# Fitting an antibody to a YciI family protein

Target, a YciI family protein from Pseudonocardia: MEFVLTIVGDDDAYRALDEETGKEMYAGHIAFMDEAKAAGVAIPYSAELAPPSTARTLGADGTVTDGPFAETKEQLGGFYVLEVGTIDEAVEWARKIPLLPSDRIEVRPAK

Starting antibody Fv: VH: QVQLQESGPGLVAPSQSLSITCTVSGFSILFNSMNWVRQPPGKGLEWLGMIQSSGYISYNSALKSRLSISKDNSKSQVFLKMNSLHTDDTARYYCARETVTGRDYWGQGTTLTVSS VL: DIVLTQSPASLSASVGETVTITCRASGNIYRFLAWYQQKQGKSPQLLVYSASKLADGVPSRFSGSGSGTQYSLKINSLQPEDFGSYYCQHSRGSLYTFGGGTKLEIK

The site combines helical residues around T21 and M25, a loop carrying K73 and E74, and the stretch from R95 to R104. H: and L: mark the antibody's heavy and light chains, each numbered sequentially; unprefixed residues are the target's. Each step modifies the template, the best design so far. All structures and outcomes here are model predictions, not experimental results.

## Step 1

Problem: H:T99, in CDR-H3, has no lasting target contact. What does H:T99I do?

Solution: It is predicted to be harmless but brings no gain, so the template stays. Isoleucine makes no lasting contact either.

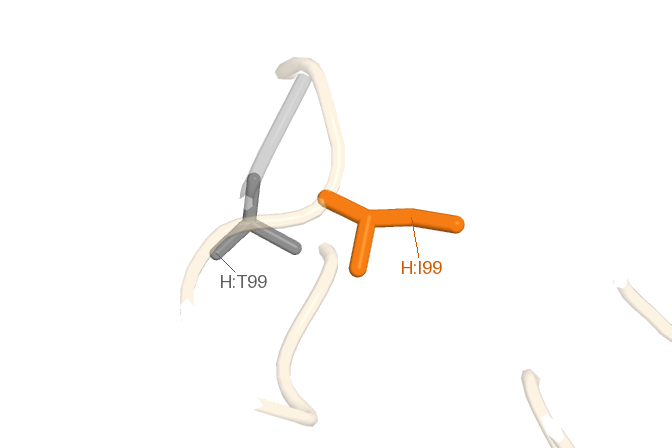
H:T99I with no target residue nearby; close-ups show old side chains gray, new ones orange and target residues blue. Throughout, dashed lines are the polar contacts of just the one model drawn; some don't hold up in repeat predictions, and the text doesn't count them.

## Step 2

Problem: L:F32 (CDR-L1) packs against L17, T21, M25, L100 and P101, L:K53 (CDR-L2) against D18, and L:S91 (CDR-L3) against P101. How does L:F32Q/L:K53R/L:S91R fare?

Solution: The set is predicted to be very harmful, leaving no reliable pose. Glutamine and arginine may be too polar for the greasy patch around P101.

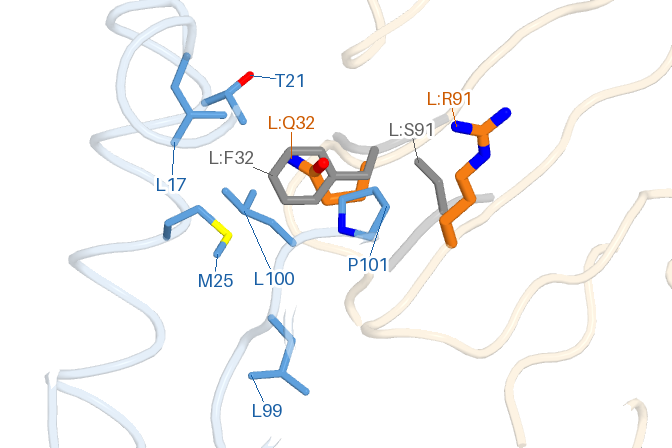
L:F32Q/L:S91R beside M25, L100 and P101.

## Step 3

Problem: H:Q52 (CDR-H2) touches E74 and hydrogen-bonds to R104 and the S102 backbone; L:S91 meets P101. What follows from H:Q52Y/L:S91F?

Solution: Severe harm is predicted, and the docking becomes uncertain. Losing glutamine's hydrogen bonds could be responsible, as could crowding by either ring.

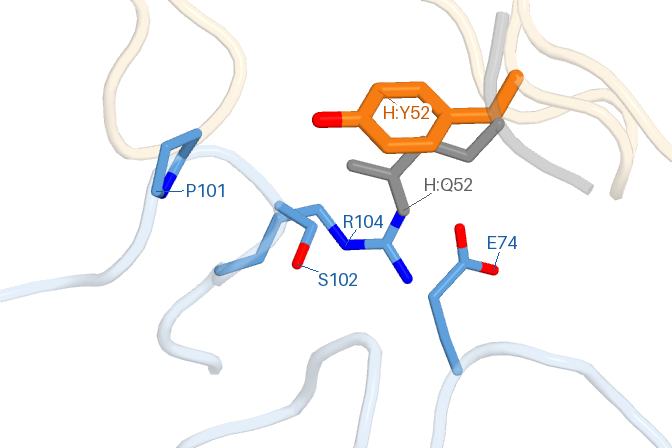
H:Q52Y near E74, S102 and R104.

## Step 4

Problem: H:Y56 (CDR-H2) lies against R104, H:E98 (CDR-H3) grazes P101 and S102, and L:F32 covers the greasy patch. What about H:Y56D/H:E98F/L:F32L?

Solution: Together they are predicted to be very harmful. No dependable complex emerges, and the blame cannot be divided.

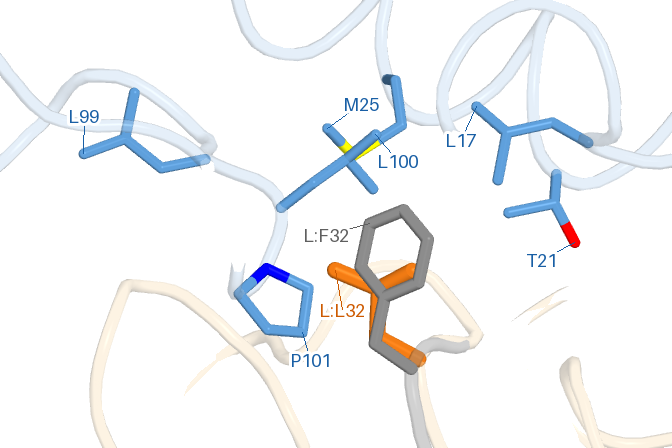
L:F32L facing T21, M25 and L100.

## Step 5

Problem: L:Y30 (CDR-L1) rests on E24, M25, G28 and P98, and L:K53 on D18. How does L:Y30H/L:K53Y compare?

Solution: The pair is predicted to be highly harmful, with no settled pose. Histidine may cover the helix less well, while tyrosine removes a positive charge beside acidic D18.

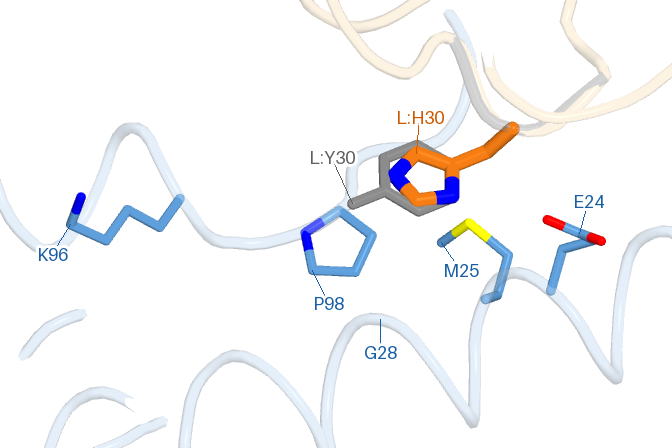
L:Y30H near E24, M25 and P98, overlaid on the template's pose.

## Step 6

Problem: H:S53 (CDR-H2) hydrogen-bonds to E74 and the K73 backbone; L:S94 (CDR-L3) skims D103. What does H:S53I/L:S94Y do?

Solution: It is predicted to be very harmful, and the pose is unreliable. Isoleucine lacks serine's bonding hydroxyl, and both replacements add bulk that may not fit.

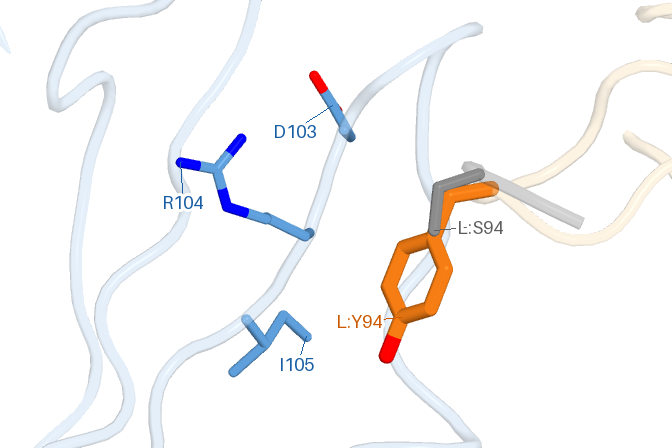
L:S94Y near D103 and R104, overlaid on the template's pose.

## Step 7

Problem: H:S54 (CDR-H2) touches T72 and hydrogen-bonds to E74. In CDR-L3, L:R92 touches L99 and bonds to the R95 and I97 backbones, while L:G93 pairs backbones with L100 and S102. How does H:S54R/L:R92H/L:G93L fare?

Solution: Serious harm is predicted, without a credible pose. All three positions hold hydrogen bonds, so disrupted polar pairing is a plausible cause.

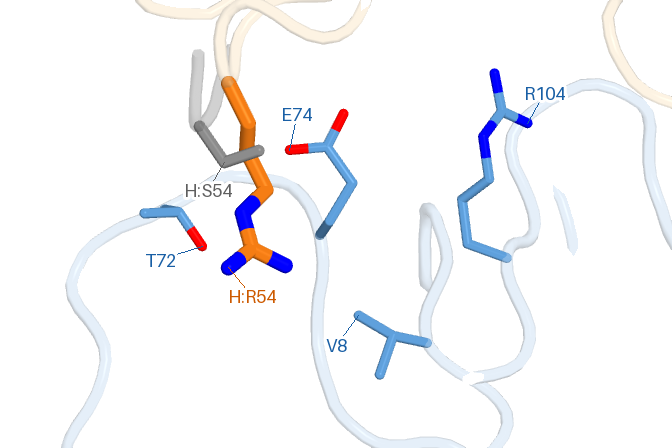
H:S54R beside T72, E74 and R104.

## Step 8

Problem: H:S53 bonds to K73 and E74, while L:F32 and L:S91 share P101. What comes of H:S53Y/L:F32M/L:S91N?

Solution: The trio is predicted to be very harmful and cannot be placed reliably. Tyrosine may be too long to reproduce serine's bonds, though either light-chain substitution could contribute.

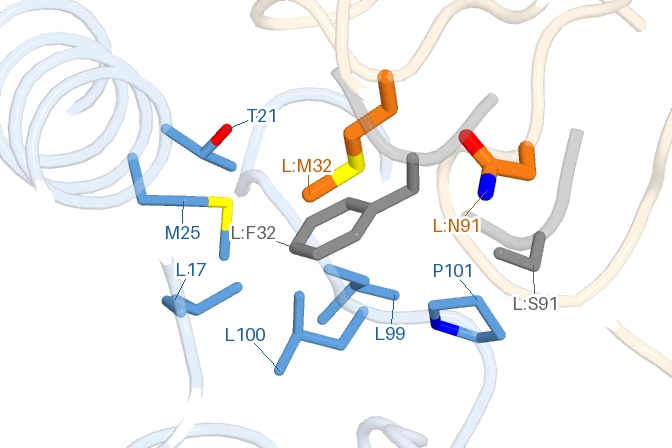
L:F32M/L:S91N near M25, L100 and P101.

## Step 9

Problem: H:F31 (CDR-H1) brushes E71 and K73, H:Y56 meets R104, and L:G93 bonds to L100 and S102. What about H:F31Q/H:Y56E/L:G93S?

Solution: This combination is predicted to be severely harmful, with uncertain docking. One possibility is that the close backbone pairing at L:G93 leaves no room for a side chain.

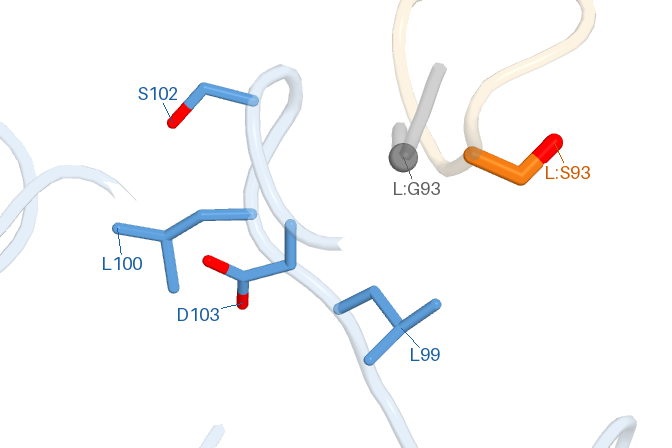
L:G93S beside L100 and S102.

## Step 10

Problem: H:F31 lightly touches E71 and K73, and H:S54 bonds to E74. How does H:F31N/H:S54K compare?

Solution: It is predicted to be very harmful; no convincing pose remains. Although lysine could attract E74, it may be too long here and be repelled by R104.

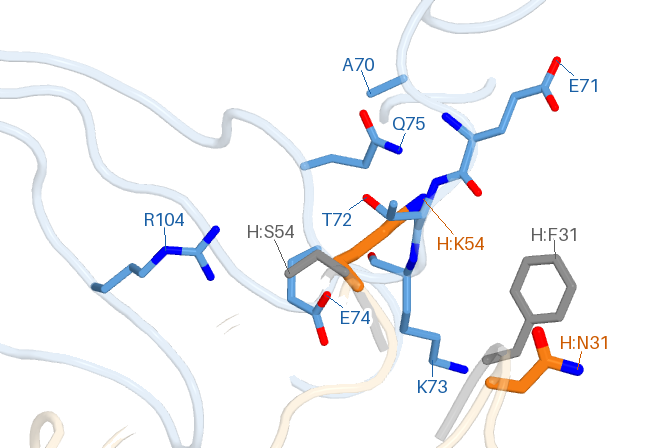
H:F31N/H:S54K near K73, E74 and R104, overlaid on the template's pose.

## Step 11

Problem: H:S33 (CDR-H1) only grazes E74 and S102. What does H:S33Y do?

Solution: This substitution alone is predicted to be very harmful, leaving the pose undefined. Serine probably occupies a space too tight for a ring.

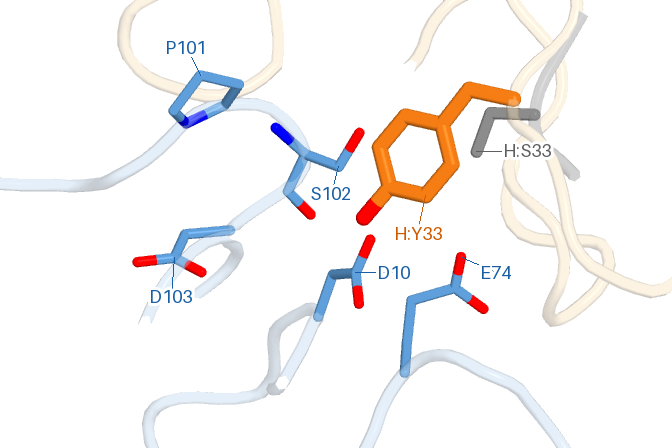
H:S33Y near E74 and S102, overlaid on the template's pose.

## Step 12

Problem: H:I57 (CDR-H2) has no persistent target contact. What follows from H:I57A?

Solution: It is predicted to be helpful and enters the template. Alanine also stays off the target, and L:Y96 loses its hydrogen bond to the S102 backbone. The contacts do not explain the gain.

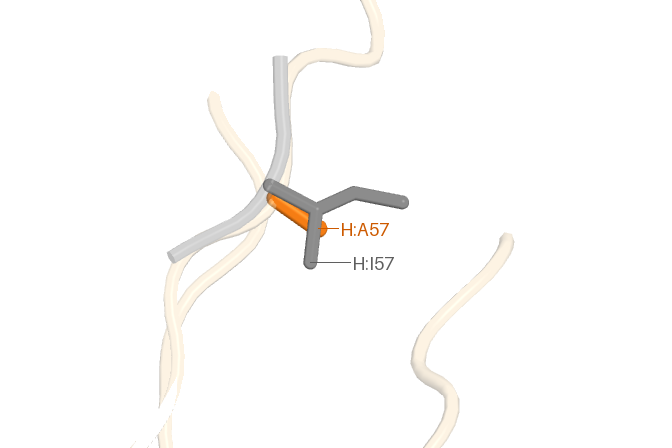
H:I57A, with no target residue close enough to draw.

## Step 13

Problem: H:Q52 touches E74 and bonds to S102 and R104; H:S58 (CDR-H2) makes no regular contact. How does H:Q52F/H:S58A fare?

Solution: Great harm is predicted, with no trustworthy pose. As in step 3, a ring replaces glutamine, suggesting that its amide matters.

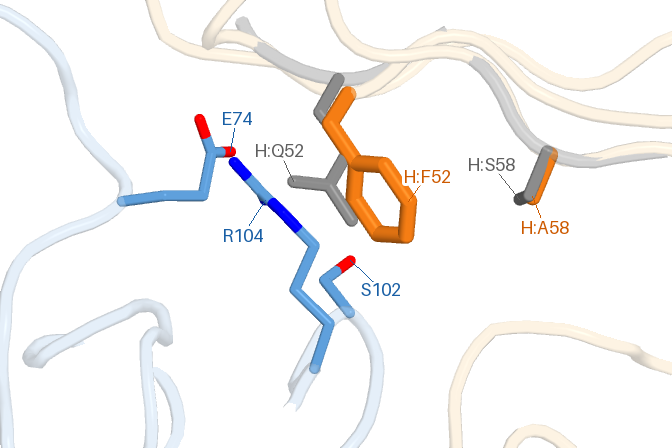
H:Q52F/H:S58A with E74, S102 and R104, overlaid on the template's pose.

## Step 14

Problem: H:M50 (CDR-H2) skims S102, L:S91 meets P101, and L:R92 touches L99 and bonds to R95 and I97. What about H:M50T/L:S91V/L:R92F?

Solution: The set is predicted to be very harmful, and the docking is unresolved. Phenylalanine cannot donate arginine's hydrogen bonds, which may explain part of the loss.

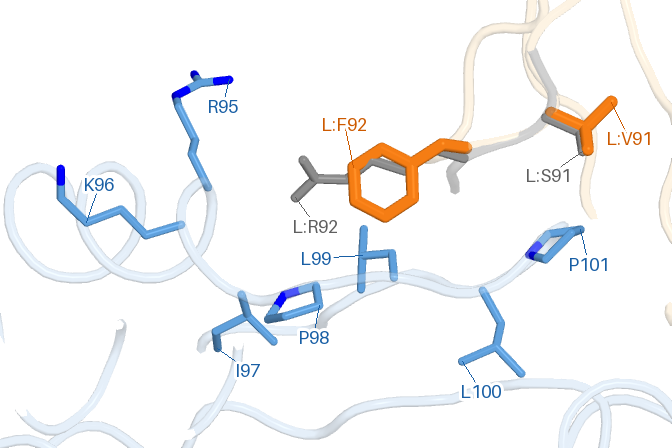
L:S91V/L:R92F beside R95, I97 and P101, overlaid on the template's pose.

## Step 15

Problem: H:F31 now bonds to K73 through its backbone, L:F32 covers L17, T21, M25, L100 and P101, and L:Y96 (CDR-L3) brushes P101 and S102. What does H:F31D/L:F32L/L:Y96L do?

Solution: The trio is predicted to be helpful and is carried forward. H:D31 only grazes K73, L:L32 packs against M25 and L100, and L:L96 against P101. H:M50 gains contact with P101, H:Q52 bonds to the P101 backbone, and H:S54 bonds to R104. Meanwhile H:Q52 leaves E74, and L:R92 leaves I97 and L99.

Smaller side chains may let P101 seat better, though no substitution earns individual credit. L:F32L also appeared in step 4, so its company evidently matters.

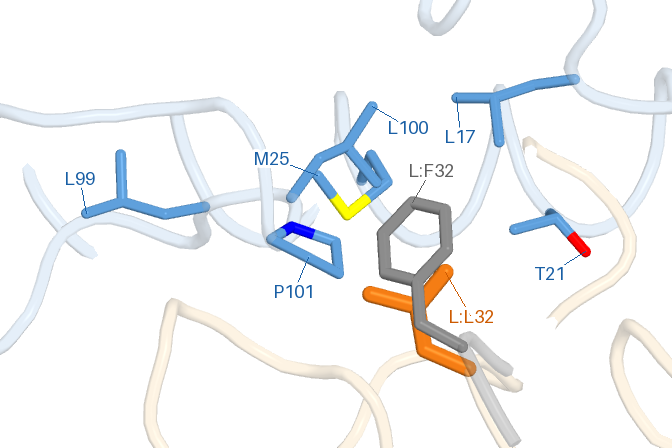
L:F32L against M25, L100 and P101.

## Step 16

Problem: H:S33 grazes E74, L:Y30 rests on E24, M25, G28 and P98, and L:S91 meets P101. How does H:S33D/L:Y30F/L:S91R compare?

Solution: It is predicted to be highly harmful, yielding no reliable complex. Aspartate might repel E74, arginine might crowd P101, or tyrosine's hydroxyl might be missed.

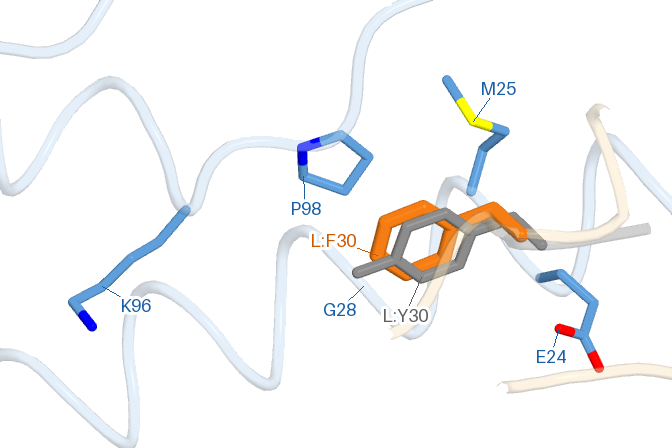
L:Y30F near E24, M25 and P98.

## Step 17

Problem: H:L30 (CDR-H1) lightly touches K73, and L:S91 lies against P101. What comes of H:L30T/L:S91L?

Solution: The pair is predicted to be helpful and joins the template. H:T30 still grazes K73, and L:L91 only brushes L99, L100 and P101. In CDR-H3, H:V100 shifts from A13 to P101, while H:T101 picks up A13. The benefit may come from this repacking, but neither substitution is tested alone.

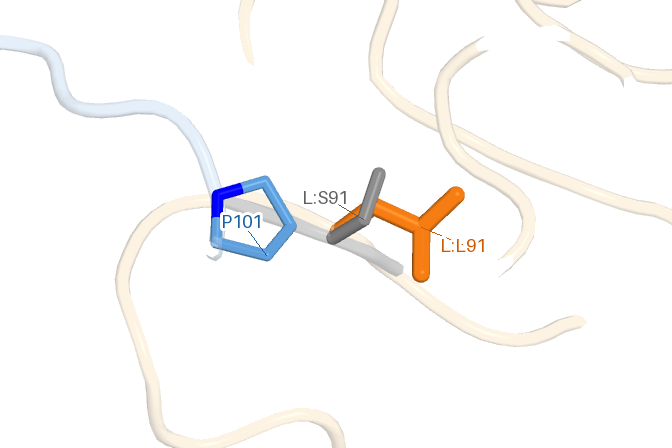
L:S91L beside P101.

## Step 18

Problem: H:Y56 packs against R104. What does H:Y56G do?

Solution: The substitution is predicted to be harmless, with no real gain, so the template stays. Glycine loses the contact, suggesting that the ring contributes little.

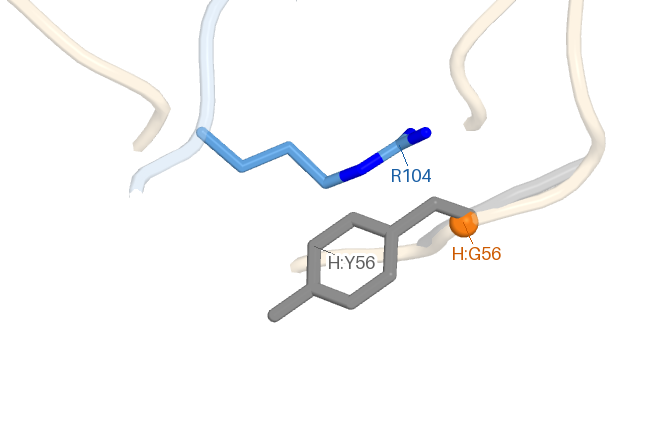
H:Y56G near R104.

## What this target wants

The best design comes from step 17. It carries H:L30T/H:F31D/H:I57A/L:F32L/L:S91L/L:Y96L and is predicted to be far better than the start, with a confidently modelled interface.

Final sequence: VH: QVQLQESGPGLVAPSQSLSITCTVSGFSITDNSMNWVRQPPGKGLEWLGMIQSSGYASYNSALKSRLSISKDNSKSQVFLKMNSLHTDDTARYYCARETVTGRDYWGQGTTLTVSS VL: DIVLTQSPASLSASVGETVTITCRASGNIYRLLAWYQQKQGKSPQLLVYSASKLADGVPSRFSGSGSGTQYSLKINSLQPEDFGSYYCQHLRGSLLTFGGGTKLEIK

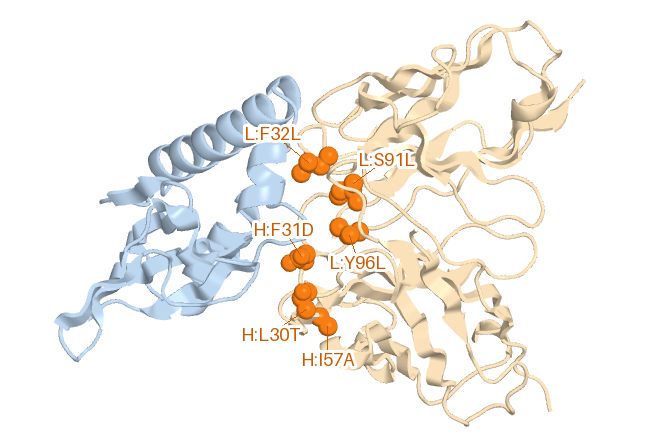
The final complex, target pale blue and antibody pale orange, with side chains changed from the start as orange spheres.

The predictions favor a largely nonpolar cradle for P101, formed by H:M50, H:V100 and L:L96 alongside H:E98. Nearby, L:L32 covers T21, M25 and L100, and the L:Y30 ring spans E24, M25, G28 and P98. Leucine is accepted at light-chain position 91, whereas sets containing arginine, phenylalanine, asparagine or valine there fare badly.

Around this core, the predictions favor keeping the polar partners. The H:Q52 amide bonds to R104 and the P101–D103 backbone, and the small H:S53 and H:S54 hold E74. L:R92 bonds to the R95 and K96 backbones, and L:G93 pairs with L99. Positive L:R31 and L:K53 meet acidic E20 and D18. The H:Y56 ring appears dispensable, and alanine is preferred over isoleucine at heavy-chain position 57.

The clearest thing to avoid is tyrosine in place of H:S33. Rings replacing H:Q52 or L:R92, bulk at H:S53 or H:S54, a side chain at L:G93 and replacements for L:Y30 also look unfavorable, although that evidence comes only from combined substitutions.